# Nanobody edits at a helical site on a SKP1-like protein

A binder at this site had to cover a broad spread of nonpolar helical side chains while accommodating the charges and amides scattered among them. The target was a SKP1-like protein from flowering plants (Mesangiospermae), and the binder was a nanobody (VHH). All structures and binding outcomes here came from computation, and none from experiment.

Target sequence: MASTSKKIMLRSSDGEAFEVEEVVAVESQTIKHMIEDDCADSEIPLPNVTSQILSKVIEYCKKHVDAAAKEKNSEDEIKAWDADFVKVDQNTLFDLILAANYLNIKGLLDLTCQTVADMIKGKTPEEIRKTFNIKNDFTPEEEEEVRRENQWAFE

Starting nanobody: QLQLVETGGGLVKPGGSLRLSCVVSGFPLILFPMAWVRQAPGKELEWVSSIWSIVRDIYYEDSVKGRFTISTDNAKNTLYLQMSSLKPEDTAVYYCARLDIGILRSVEGILHWGQGTQVTVSS

Co-folded model of the target and the binder:
């Protein structure tokens, strides 16, 4: 085979190296920008993304690049794949959101944010805070005032 | 350390435009509801607009609908308010705020807010 594909070397926050095809790597607008600035001749460090999460990000990007190379018969297949891809624990889901945001991968960010939106539908604010371990920075006095004013919302 | 820093205010003629920015540090803004609120001279604090990026909720106070656009740049952890068709009654100090997830369209939901940026609309 005479065709050559440029490989991009990524390094996770915990030191693991990943070699990926350039076409996969540029699904990240952040990495694409670095390549365009001629910063990809050596490895690209990703200090905010662990190897476990980066592996999943690369898997997503590879699947979507491969799906785009196929015609429209894969549209339902990719939706089912995406649905299965986000069947992960909540910590992994939030880490994927943070990684997709940092790496500017719109499809992954949309998928993971919609997954969270589906999880919180119909829940009270307290249930949402418990579900995602989201800190409440209200003082005790502020919390009590909020409850009195919005008691109708906590049915 | 939580920090919200507003910029982009200024003096503008009626009908003009301004873009306010709020750089957020200490938390990823995509996970929490964020708001712009304002206080005109001699008036109470007024909620203007909210966005909760992770669930794709956006809300506007009625008087700014169609004129103001709230948005985020998640990679820069920055909140924006694009203001167009500005009126003298939009004159106020504008604050960026993080809201409680239970109170998205009221100043009673404010958990943290910044120092504010002055917007003056005058001919």
């Amino acid at each position: 085979m005479a065709s050559t594909s440029k490989k991009i070397m990524l390094r996770s926050s915990d030191g693991e190296a990943f070699e990926v095809e350039e076409v996969v790597a540029v699904e990240s607008q952040t990495i694409k920008h670095m390549i365009e600035d001629d910063c990809a001749d050596s490895e690209i460090p990703l200090p905010n993304v662990t190897s476990q999460i980066l592996s999943k990000v690369i898997e997503y990007c590879k699947k979507h690049v491969d799906a785009a190379a196929k015609e429209k018969n894969s549209e339902d297949e990719i939706k089912a794949w995406d649905a299965d891809f986000v069947k992960v624990d909540q910590n992994t889901l939030f880490d994927l959101i943070l990684a997709a945001n940092y790496l500017n991968i719109k499809g992954l960010l949309d998928l993971t944010c919609q997954t969270v939106a589906d999880m919180i539908k119909g829940k009270t604010p307290e249930e949402i805070r418990k579900t995602f371990n989201i800190k409440n920075d209200f003082t005790p006095e502020e919390e009590e005032e909020v409850r009195r004013e919005n008691q109708w919302a906590f049915e | 350390q939580l920090q919200l820093v507003e910029t982009g205010g200024g003096l503008v003629k009626p009908g003009g435009s301004l873009r306010l920015s709020c750089v957020v540090s200490g938390f990823p803004l995509i996970l929490f509801p964020m708001a712009w609120v304002r206080q005109a001279p001699g008036k109470e604090l007024e909620w203007v607009s909210s966005i909760w990026s992770i669930v794709r909720d956006i809300y506007y106070e009625d008087s700014v609908k169609g004129r103001f656009t709230i948005s985020t740049d998640n990679a820069k952890n920055t909140l924006y308010l694009q203001m167009s068709s500005l009126k003298p009654e939009d004159t106020a100090v504008y604050y960026c705020a993080r809201l409680d997830i239970g109170i998205l369209r009221s100043v009673e939901g404010i958990l943290h807010w910044g120092q504010g940026t002055q917007v003056t609309v005058s001919s």

Residues were numbered sequentially along each chain, without an antibody numbering scheme. In the starting model, CDR1 residues P28, I30 and L31 lay against target L98, L109 and F94, respectively. In CDR2, I54 sat among target F94, I97, C113 and V116, V55 met target A117, and R56 formed a salt bridge with target D110. In CDR3, D100 paired with target R129, and I101 covered target P125, I128 and R129. Framework N74 made a backbone hydrogen bond to target N101.

Each mutant was built on and compared with the incumbent, the best design up to that point.

## I30S/I54F

With the starting design as the baseline, I30S/I54F lowered predicted affinity. Binder I30 had covered target L109, while I54 had occupied the patch formed by target F94, I97, C113 and V116. The mutant could not be placed reliably. Serine offers little nonpolar surface and phenylalanine may have crowded the patch, so either edit could have been responsible.

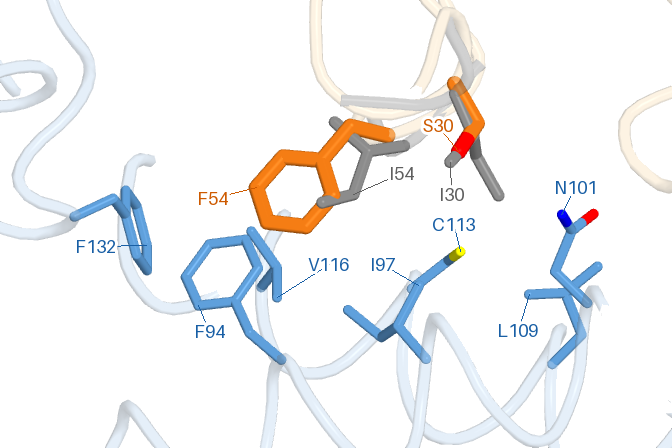
I54F and I30S overlaid on the earlier pose near target F94, I97, L109 and V116, with old side chains gray, new ones orange and target residues blue. Only one of the repeated predictions is pictured each time, with dashes for its possible hydrogen bonds; the text follows the consensus of the predictions, so the two can differ.

## R56Y/D100W/L111F

With R56Y/D100W/L111F, the modelled complex seemed more loosely bound. Binder R56 and D100 had formed salt bridges with target D110 and R129, whereas L111 had no regular partner. Neutral aromatic rings cannot preserve those charge pairs. That offered a plausible explanation, although no dependable pose emerged to support it.

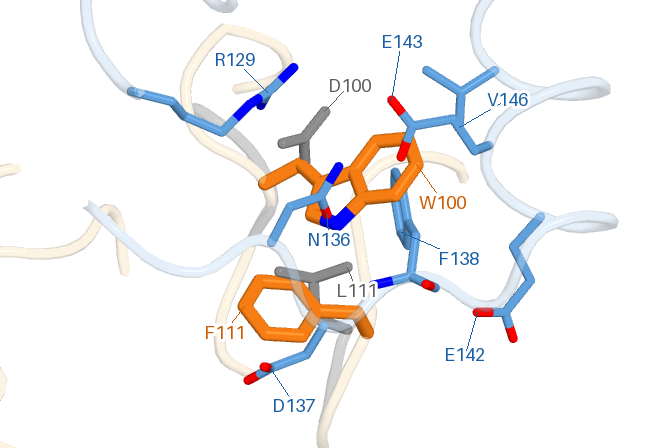
D100W and L111F superimposed on the earlier pose, with target R129, F138 and V146.

## I54Y/R98K

Against the incumbent, I54Y/R98K likely lost on predicted binding. Binder R98 had made no consistent contact, and lysine kept its charge. Tyrosine brought a ring and a hydroxyl to the position facing target F94, I97, C113 and V116. This made I54Y the more natural suspect, but the mutant's placement was uncertain.

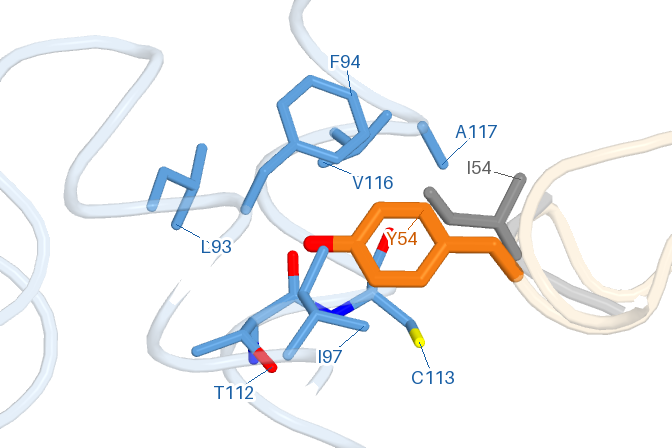
I54Y laid onto the earlier pose among target F94, I97, C113 and V116.

## I54W/R98N/G109L

Relative to the incumbent, I54W/R98N/G109L reduced computed affinity. Of the three original binder residues, only I54 had steadily engaged the target, and the mutant settled into no trustworthy arrangement. Phenylalanine, tyrosine and tryptophan at position 54 had now all appeared in losing mutants. This suggested limited room near target C113 and V116, though other edits accompanied each.

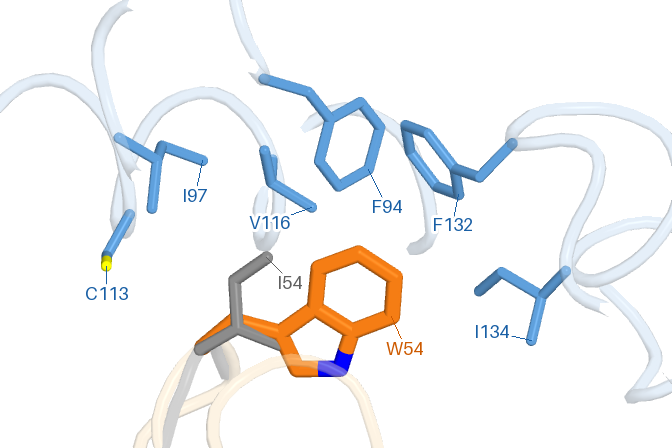
I54W overlaid on the earlier pose beside target F94, I97, C113 and V116.

## I54V/I101M

With I54V/I101M, the modelled complex seemed far more tightly bound. Binder V54 kept target C113 and V116 but gave up F94 and I97. Binder M101 retained target I128 and exchanged P125 and R129 for F132. Elsewhere, binder L45 and V107 both gained contact with target F154.

The smaller valine may have seated CDR2 more comfortably, and flexible methionine may have benefited from reaching an aromatic ring. Neither edit could be credited alone. Both were carried forward in the new incumbent.

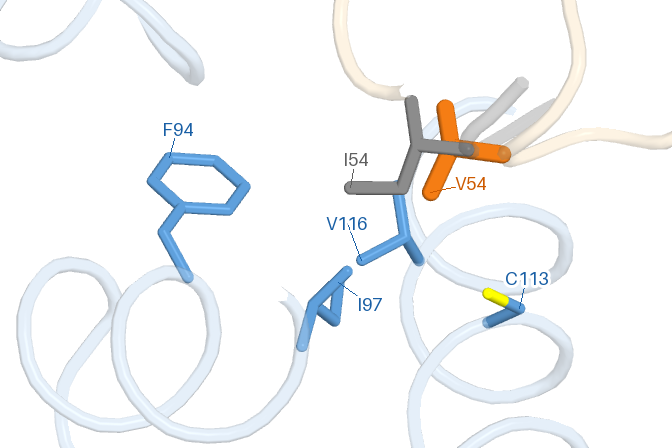
I54V with target F94, I97, C113 and V116.

## M101K/L111N

Against the new incumbent, M101K/L111N likely lost heavily on predicted binding. Binder M101 had rested against target I128 and F132, and in this incumbent L111 reached target V146. No reliable pose was found. Both edits put polar groups in place of nonpolar contacts, where shedding water would probably have been costly.

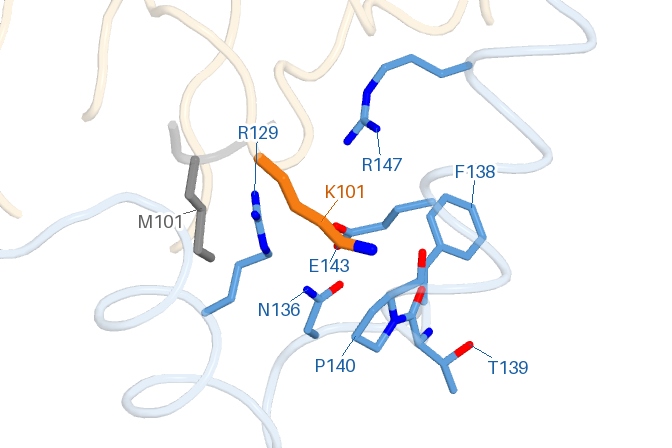
M101K placed on the earlier pose near target R129, F138 and E143.

## F32V/G102R/L111S

With the incumbent as the baseline, F32V/G102R/L111S sharply lowered predicted affinity. Binder F32 had met target N136, L111 had met V146, and G102 had only grazed P125 and R129. The mutant's binding geometry remained unresolved. Its arginine may have been repelled by target R129, while the two smaller side chains offered less surface to bury.

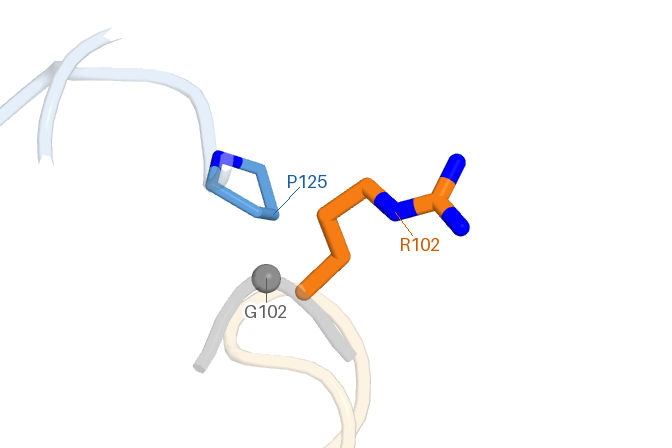
G102R beside target P125.

## R98H/V107M

With R98H/V107M, the computed complex seemed much more loosely bound. In the incumbent, binder R98 hydrogen-bonded to target N136 and formed a salt bridge with D137, while binder V107 touched target F154. Histidine, shorter and mostly neutral, probably could not replace those polar interactions. Without a credible pose, the methionine's contribution stayed unclear.

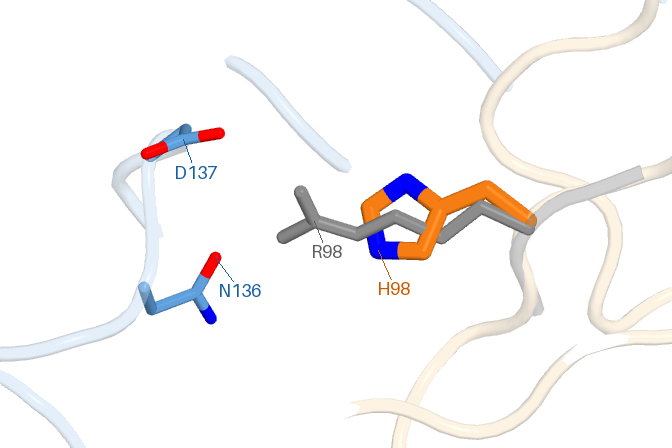
R98H superimposed on the earlier pose next to target N136 and D137.

## L31K/R56L

Against the incumbent, L31K/R56L was predicted to lose on binding by a wide margin. Binder L31 had lain against target I97 and L98, and R56 had paired with target D110. The edits introduced a charge at a nonpolar contact and removed one from a salt bridge. Either mismatch could have mattered, and the mutant could not be positioned with confidence.

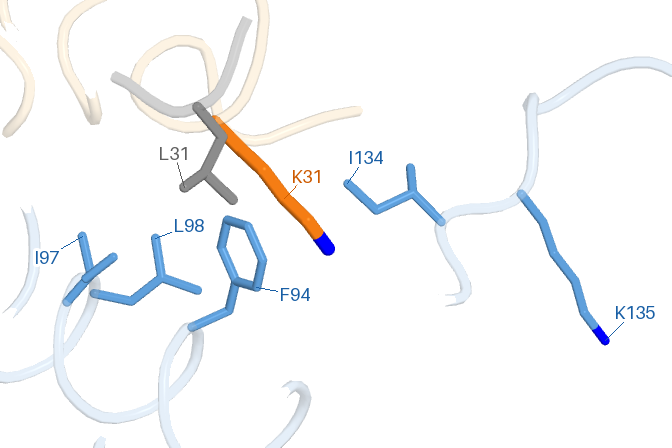
L31K near target F94, I97, L98 and K135.

## F32N/R56K/M101V

Relative to the incumbent, F32N/R56K/M101V raised predicted affinity. Binder V101 held target I128 and F132 and added R129. Binder N32 and K56 had no persistent partners, so the earlier contact with target N136 and salt bridge to D110 disappeared. Binder R98 also lost its hydrogen bond to target N136, and L45 and V107 left target F154.

Compact valine may have suited its site, but with so many contacts lost, the interface did not readily explain the gain. All three edits were carried forward, alongside V54, in the new incumbent.

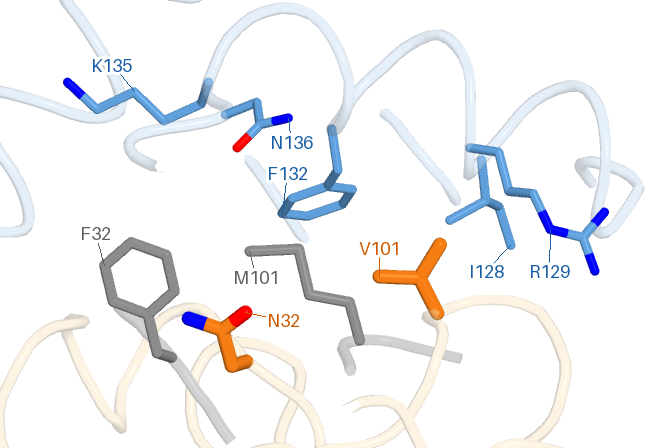
M101V and F32N with target I128, R129, F132 and N136.

## W52Y/D100W/I110M

With W52Y/D100W/I110M, the modelled complex seemed far more loosely bound. Binder W52 had spanned target I120, I128 and F132, but tyrosine only brushed I120 and F132. W100 still lay against target R129 without the salt bridge, and M110 lost a faint contact with target F154.

The pose shifted, bringing binder V55 to target V116 and L111 to F138, while binder I30 left target L109. The new contacts apparently did not offset the losses.

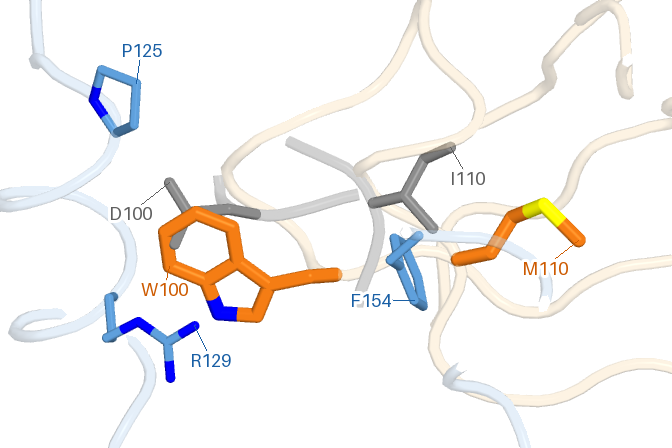
D100W and I110M with target P125, R129 and F154.

## G102K/I110F

Against the incumbent, G102K/I110F likely lost badly on computed binding. Where glycine had skimmed target P125 and R129, binder K102 pressed against both, bringing its positive charge close to the arginine's. F110 remained as marginal at target F154 as isoleucine had been. The nanobody moved, and its V101 lost target F132. Charge repulsion was a plausible cause, though it was not isolated.

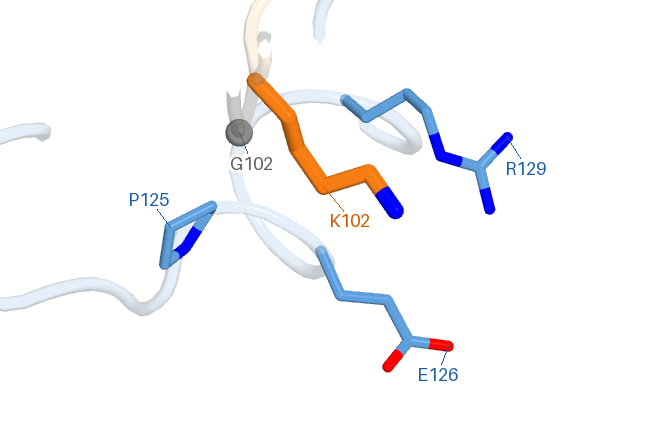
G102K beside target P125, E126 and R129.

## P28L/L31V/V55R

With the incumbent as the baseline, P28L/L31V/V55R greatly lowered expected affinity. Binder L28 preserved the contact with target L98, but V31 met target N136 in place of F94, I97 and L98. R55 kept target I120 and lost A117.

In the altered pose, binder V101 gained target P125, I30 left target N101, and D100 no longer nestled against target R129. Poorer coverage of the nonpolar helices by CDR1 and CDR2 may have driven the decline.

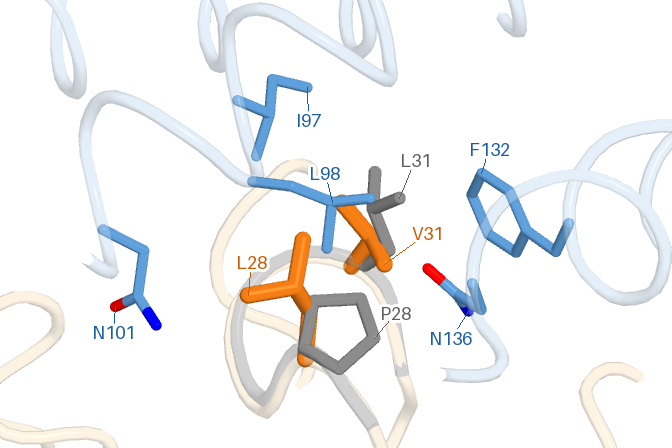
L31V and P28L near target I97, L98 and N136, with the old binder laid onto the new pose.

## L31N/D100E

With L31N/D100E, the predicted complex seemed much more loosely bound. Binder L31 had covered target F94, I97 and L98, a surface poorly matched to asparagine's amide. Glutamate kept the charge that had paired with target R129, but its extra length might have disturbed the geometry. No convincing pose was available to distinguish these explanations.

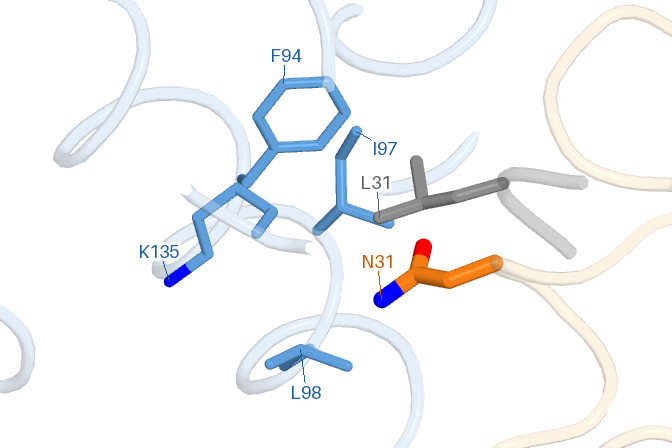
L31N with target F94, I97, L98 and K135.

## R98M/G102W/I103Y

Against the incumbent, R98M/G102W/I103Y likely suffered a large loss in modelled binding. Binder M98 dropped arginine's contact with target F138. Positions 102 and 103 had been peripheral, but W102 now reached target P125, V146, R147 and F154, and Y103 reached F138 and V146.

Meanwhile the nanobody shifted: I30 left target L109, L31 left L98, and N74 lost its backbone hydrogen bond to N101. The added CDR3 bulk may have gained local contact at the expense of the rest of the interface.

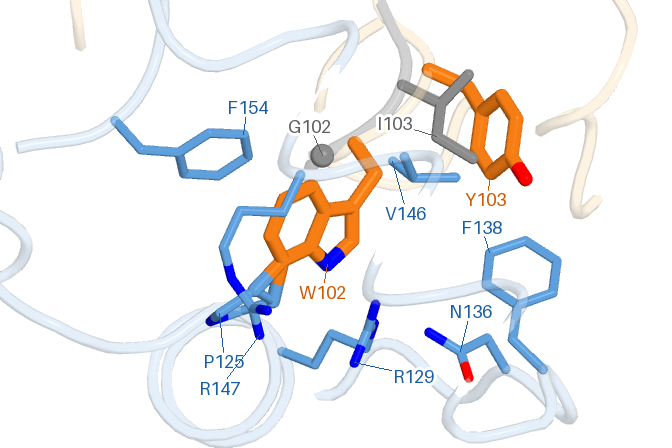
G102W and I103Y near target P125, F138, V146 and F154, with the old binder superimposed on the new pose.

## L31G/V54W

Relative to the incumbent, L31G/V54W steeply reduced predicted affinity. Glycine removed the binder side chain that had covered target F94, I97 and L98. Tryptophan put a large ring where valine had met target C113 and V116. The mutant had no well-defined placement, but its result was consistent with earlier losses involving either position.

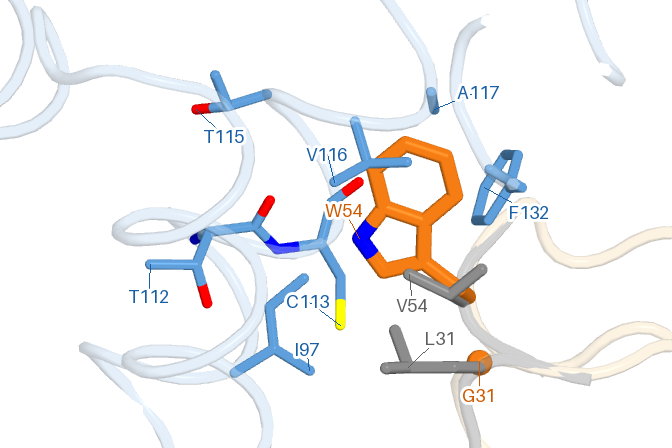
V54W and L31G overlaid on the earlier pose with target I97, C113 and V116.

## P28N/V54A

With P28N/V54A, the modelled complex seemed more loosely bound. Binder N28 still met target L98 in a shifted pose, whereas A54 lost target V116 and scarcely reached C113. Alanine was probably too small for this patch, although losing proline's restraint on CDR1 could also have contributed.

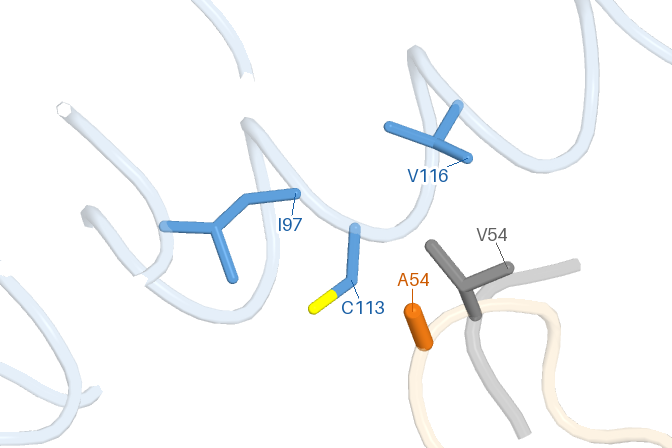
V54A beside target I97, C113 and V116.

## F32N/I54V/R56K/I101V and what the target favored

The best design overall carried F32N/I54V/R56K/I101V relative to the start. Its predicted binding was far better than the starting design's, and its interface was modelled with moderate confidence.

Final nanobody: QLQLVETGGGLVKPGGSLRLSCVVSGFPLILNPMAWVRQAPGKELEWVSSIWSVVKDIYYEDSVKGRFTISTDNAKNTLYLQMSSLKPEDTAVYYCARLDVGILRSVEGILHWGQGTQVTVSS

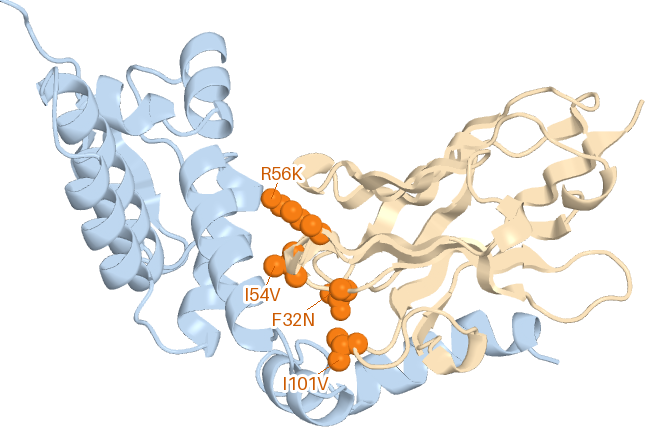
The whole final complex, with the target pale blue, the binder pale orange and side chains that differ from the start as orange spheres.

The predictions favored closely fitted nonpolar side chains across all three binder loops. In CDR1, P28, I30 and L31 covered target F94, I97, L98, N101 and L109, and every mutant that replaced L31 fared far worse. In CDR2, the broad ring of W52 spanned target I120, I128 and F132, while V55 met A117 and I120. Position 54 appeared to suit a small branched side chain against target C113 and V116. In CDR3, the favored pairing was aspartate at 100 opposite target R129 and a compact hydrophobic residue at 101 against I128, R129 and F132.

Around that core, binder N74 hydrogen-bonded to target N101. Binder L2, R98 and H112 gathered at target F138, with H112 also reaching V146 and binder W113 touching target A153.

The predictions disfavored mutants with aromatics or alanine at binder position 54, shorter or polar residues at 31, replacements for D100, lysine at 101, or positive charge or bulk at 102. Because edits always came in groups, these preferences remained inferences. Together they favored keeping all three loops seated over adding contacts with any one of them.